The target is a ricin B lectin domain-containing protein from the fungus Leucoagaricus sp. SymC.cos, and the binder is a 115-residue nanobody.

Target sequence: MSTVAGVRAIANNAFNNSVVDLHGGIPTANVIGFNFWGGNNQKWNLVQQTEPNTYHIQSVMTKTYISVNDSNKLVASTTPKAWKIAEYDNGYRISSGDKFWTLDDGKPFTQASPSYLPILTVES

Starting nanobody: EVQLVESGGGLVQAGESLRLSCAASGSTSNIDLMGWYRQPPGKQREGVAAIFYNGITDYAESVKGRFAISKANAKNTVYLQMNSLRPEDTAVYYCKVIQRRKDYWGQGTQVTVSS

Numbering is sequential along each chain, with no antibody scheme. The target's site combines strand residues D21 and I32 to N35 with loop residues, including H23 to I26, F36, W37, G39 to Q42 and M61. It offers aromatic rings, polar side chains and accessible backbone.

Both the structures and the effect of each mutation come from computation rather than experiment. Each mutant is built on the template, the best design so far.

## F52Y

Is F52Y deleterious to binding? Prediction: yes, deleterious.

In the binder's CDR2, F52 rests against target G24, W37 and N41. Tyrosine adds only a hydroxyl, yet the mutant cannot be placed reliably. That polar group may lack room or a partner. F52 stays.

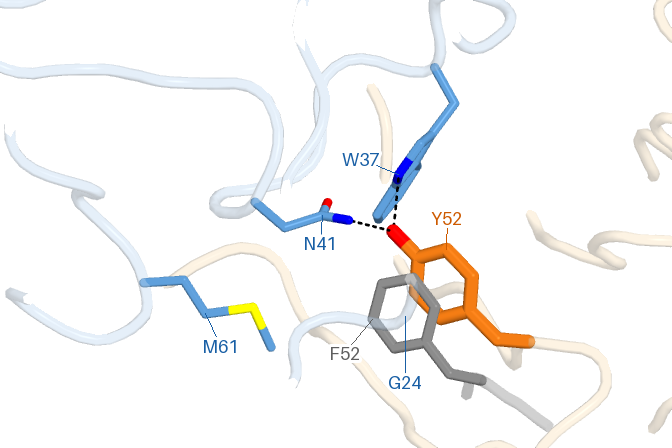
F52Y near target G24, W37 and N41, with the old side chain gray, the new orange and target residues blue. Dashes in these pictures mark polar contacts in a single prediction; the text follows the consensus of the predictions, so the two can differ.

## D103R

Does D103R strengthen or weaken binding? Prediction: it weakens it greatly.

CDR3's D103 hydrogen-bonds to target N35. Arginine reverses the charge and adds length, either of which might explain why no convincing complex emerges. The template keeps D103.

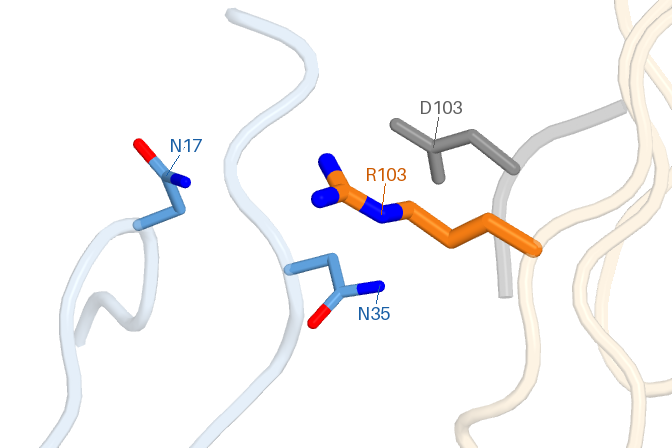
D103R beside target N17 and N35.

## I98Q

Up, down or flat: where does I98Q take binding? Prediction: down.

I98 in CDR3 lies against target F34 and N35. With glutamine, the binding mode becomes uncertain, suggesting that the aromatic surface prefers a hydrocarbon neighbour to an amide. I98 remains.

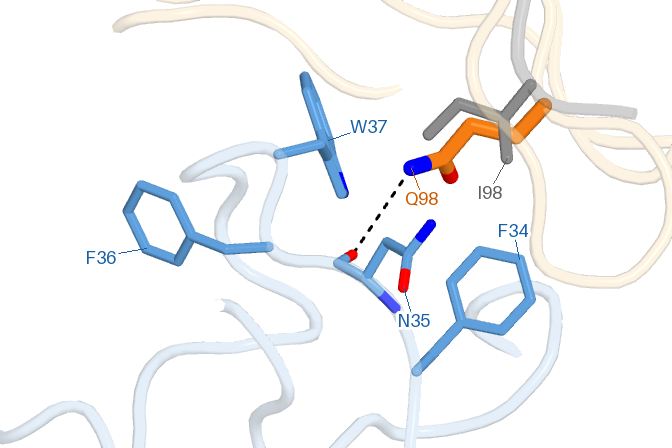
I98Q with target F34, N35, F36 and W37.

## L33R+N54R

Does L33R+N54R harm binding? Prediction: no, it is advantageous.

CDR1's L33 touches target W37. R33 keeps that contact, adds F34 and forms a salt bridge with D21: arginine can lie along rings while delivering charge at its tip. In CDR2, N54R trades a hydrogen bond to the target's G24 backbone for contact with I26.

Elsewhere, binder D32 gains a hydrogen bond to target H23, Y53 meets G24, and K96 meets W37. Binder F52 and D58 lose W37, and I98 loses N35. The salt bridge is a plausible contributor, but neither mutation is tested alone. Both enter the template.

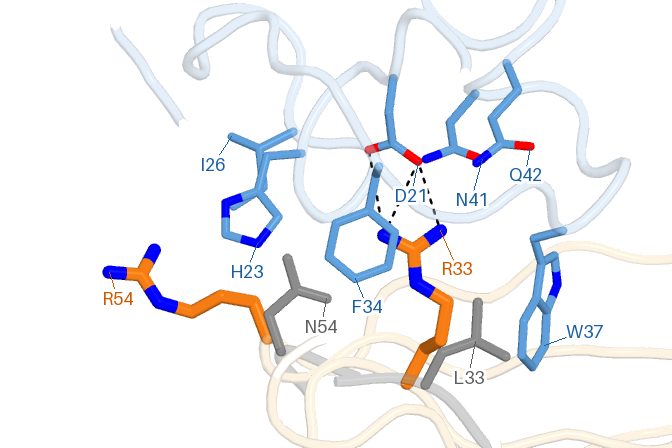
L33R+N54R with target D21, I26, F34 and W37.

## R101G+D103G

Is binding stronger or weaker with R101G+D103G? Prediction: much weaker.

In the template's CDR3, R101 hydrogen-bonds to the target's G33 backbone, pairs with target D105, and bonds through its own backbone to N35, also the partner of binder D103. Two glycines remove these side chains and probably loosen the loop. No dependable placement results, and the pair is discarded.

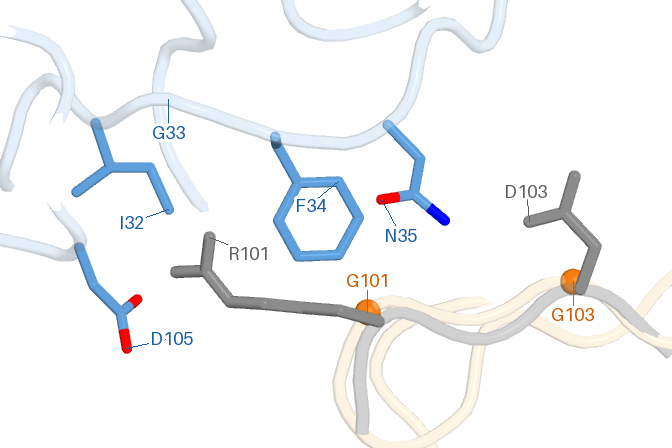
R101G+D103G laid onto the template's pose, near target G33, N35 and D105.

## R101Y

Does binding go up, go down or stay flat with R101Y? Prediction: sharply down.

The mutant's position on the target is unresolved. A rigid, neutral ring presumably cannot reproduce arginine's reach to the target's G33 backbone and D105. R101 is retained.

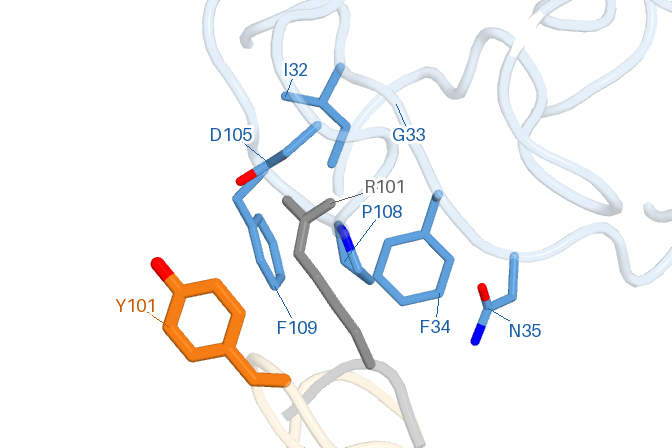
R101Y among target G33, F34, N35 and D105.

## I56K

Is I56K deleterious to binding? Prediction: yes, severely.

CDR2's I56 makes a hydrophobic contact with target I26. Lysine brings a longer, charged chain that may suit this patch poorly, and the modelled complex becomes unreliable. The template is unchanged.

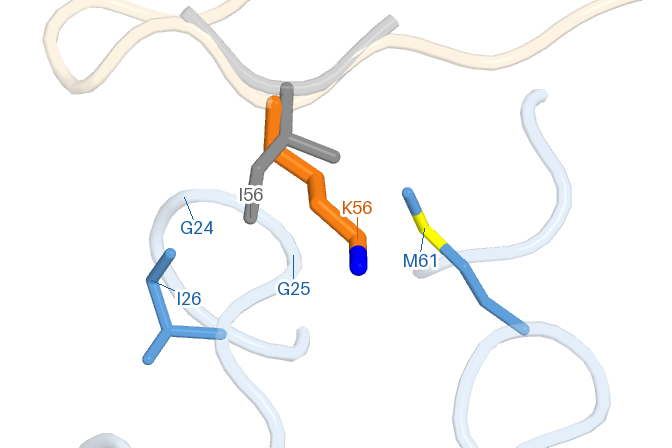
I56K near target G24, G25, I26 and M61.

## R54T

Does R54T strengthen or weaken binding? Prediction: it strengthens it.

Binder R54 leans on target I26. Threonine keeps that contact, adds G24 and restores the backbone hydrogen bond that asparagine makes in the starting design. A short polar side chain seems to fit this loop well. Binder F52 also gains target M61, and I98 regains N35. T54 is carried forward.

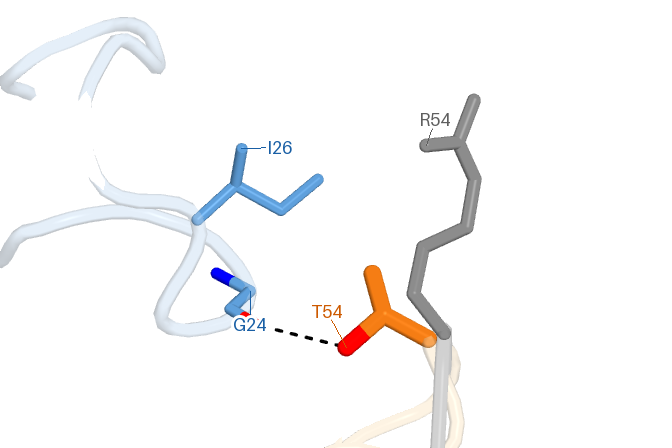
R54T beside target G24 and I26.

## F52Q

Up, down or flat: how does F52Q affect binding? Prediction: far down.

The binder's F52 ring touches target G24, N41 and M61. Glutamine keeps G24 and hydrogen-bonds to N41 but loses M61, while binder I56 moves from target I26 to G25. The new bond apparently cannot repay the lost ring packing, so F52 stays.

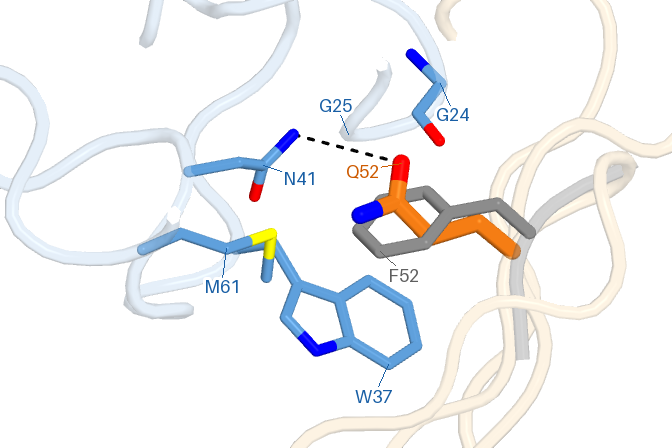
F52Q with target G24, N41 and M61.

## I56V

Does I56V harm binding? Prediction: no, it helps.

One carbon smaller, the binder's valine sits against target G25 instead of I26. Binder F52 loses target M61 and Y53 loses G24, so the contacts do not readily explain the gain. V56 joins the template.

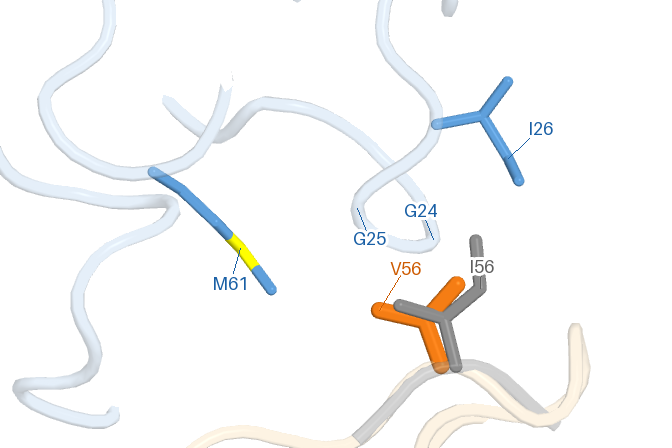
I56V beside target G25 and I26.

## D58N+R101I

Is binding stronger or weaker with D58N+R101I? Prediction: far weaker.

CDR2's D58 hydrogen-bonds to both the backbone and side chain of target N40 and touches M61. Asparagine removes its charge, while isoleucine cannot make R101's side-chain bonds to target G33 and D105. No trustworthy complex appears, and either mutation could be responsible. Neither is kept.

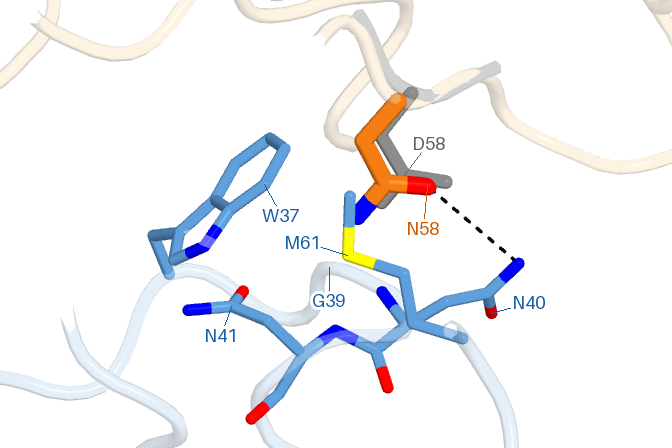
D58N near target G39, N40, N41 and M61.

## D58T

Does D58T send binding up, down or neither? Prediction: steeply down.

The binder's threonine loses the hydrogen bonds to target N40 and only grazes M61, and the nanobody shifts. This suggests that the carboxylate helps fix the binder's orientation. D58 remains.

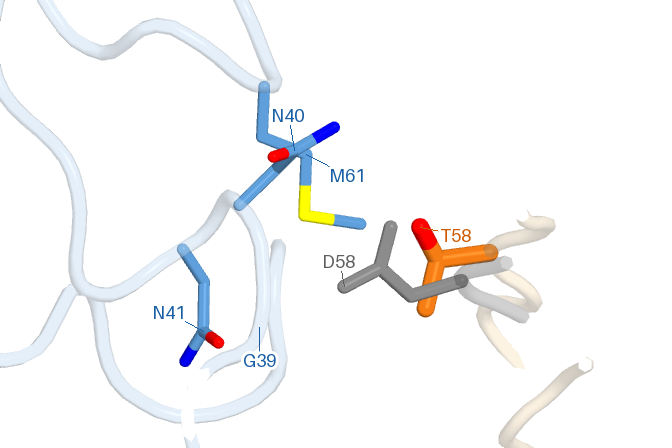
D58T beside target N40 and M61.

## R33G+G35N

Is R33G+G35N deleterious to binding? Prediction: yes, strongly.

In CDR1, glycine removes the R33 side chain that engages target D21, F34 and W37. Binder G35 just brushes W37, so asparagine might crowd that ring. The mutant has no clear placement, and the two effects cannot be separated. Both mutations are dropped.

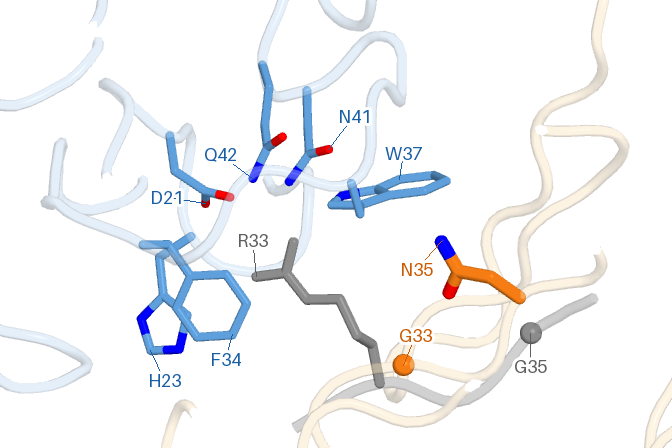
R33G+G35N with target D21, F34 and W37.

## Y59N+K96R

Does Y59N+K96R strengthen or weaken binding? Prediction: it strengthens it.

In CDR3, R96 preserves lysine's contact with target W37 and adds a hydrogen bond to the F36 backbone, plausibly through its longer reach. CDR2 position 59 only skims target N40 before and after. Binder F52 and Y53 recover target M61 and G24 respectively, while D103 loses its bond to N35. The clearer local change is at 96, but neither mutation is isolated. Both join the template.

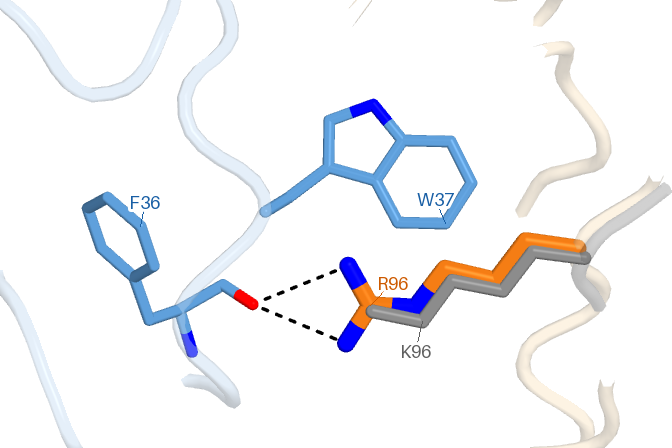
K96R beside target F36 and W37.

## T54I+R101M

Up, down or flat: what does T54I+R101M do to binding? Prediction: down by a wide margin.

Binder I54 still touches target I26, and M101 retains F34 and its backbone bond to N35. However, these nonpolar side chains give up the hydrogen bonds to the target backbone at G24 and G33, a likely cost. Binder V56 also loses target G25, and I98 loses N35. The template stands.

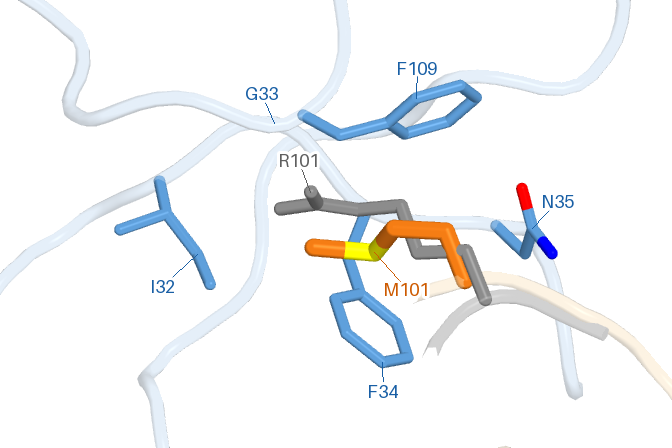
R101M near target G33, F34 and N35.

## R33H+Y53S

Does R33H+Y53S harm binding? Prediction: yes, greatly.

Histidine is shorter than the binder's R33 and mostly neutral, so it probably cannot pair with target D21. Serine removes the CDR2 ring lying against target H23 and G24. The resulting arrangement is uncertain, and neither mutation is adopted.

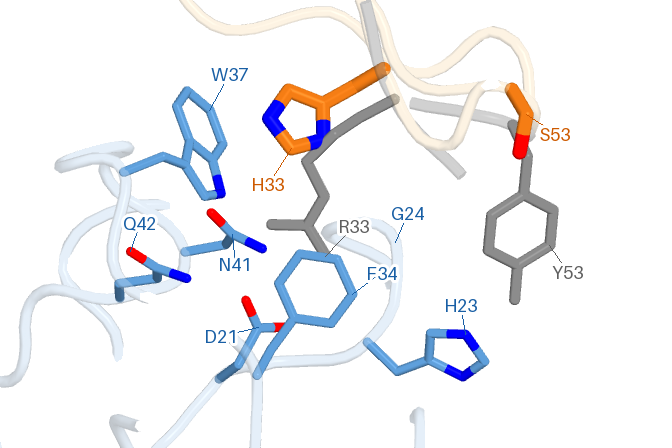
R33H+Y53S with target D21, H23, G24 and W37.

## R33Q+Y53R

Is binding stronger or weaker with R33Q+Y53R? Prediction: much weaker.

Glutamine offers no charge to target D21, and arginine replaces the binder's ring beside target H23 and G24. The nanobody finds no reliable fit despite an unchanged net charge, suggesting that the placement of charge or the ring matters. Both mutations are set aside.

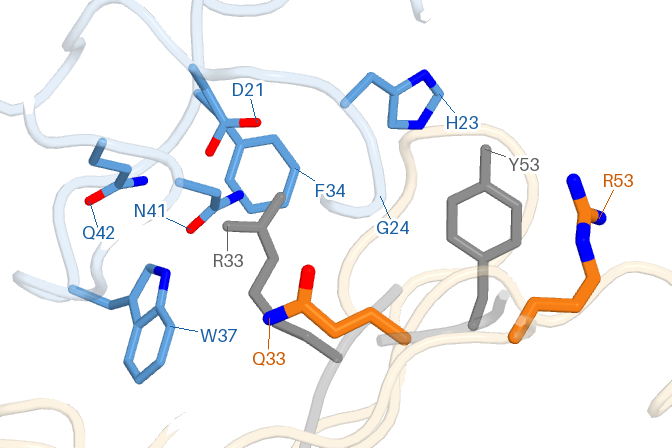
R33Q+Y53R with target D21, H23, G24 and F34.

## What the target wants

The best design carries L33R+N54T+I56V+Y59N+K96R relative to the start. It is predicted to bind far better, with a confidently modelled interface.

Final sequence: EVQLVESGGGLVQAGESLRLSCAASGSTSNIDRMGWYRQPPGKQREGVAAIFYTGVTDNAESVKGRFAISKANAKNTVYLQMNSLRPEDTAVYYCRVIQRRKDYWGQGTQVTVSS

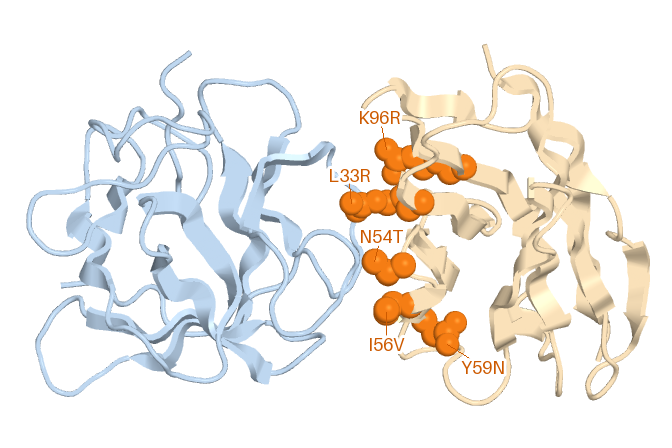
The final complex, with the target pale blue, the binder pale orange and side chains that differ from the start as orange spheres.

Around target F34 and W37, the predictions favor hydrophobic I98 and arginines that combine packing with polar bonds: R33 to target D21, R96 to the F36 backbone and R101 to the G33 backbone. Binder D32, Y37 and A50 also line this surface, though their preferences are untested.

Along the target's H23 to I26 loop, the predictions favor phenylalanine at binder position 52, a small hydrogen-bonding residue at 54 and compact, nonpolar valine at 56. Nearby, they favor aspartate at 58 to hold target N40. Support for binder R33, Y53, N59 and R96 comes only from paired mutations.

They argue against adding polarity at binder positions 52 or 98, placing positive charge at 56 or 103, and removing the side chains that bond to target D21, N40 and the exposed backbone.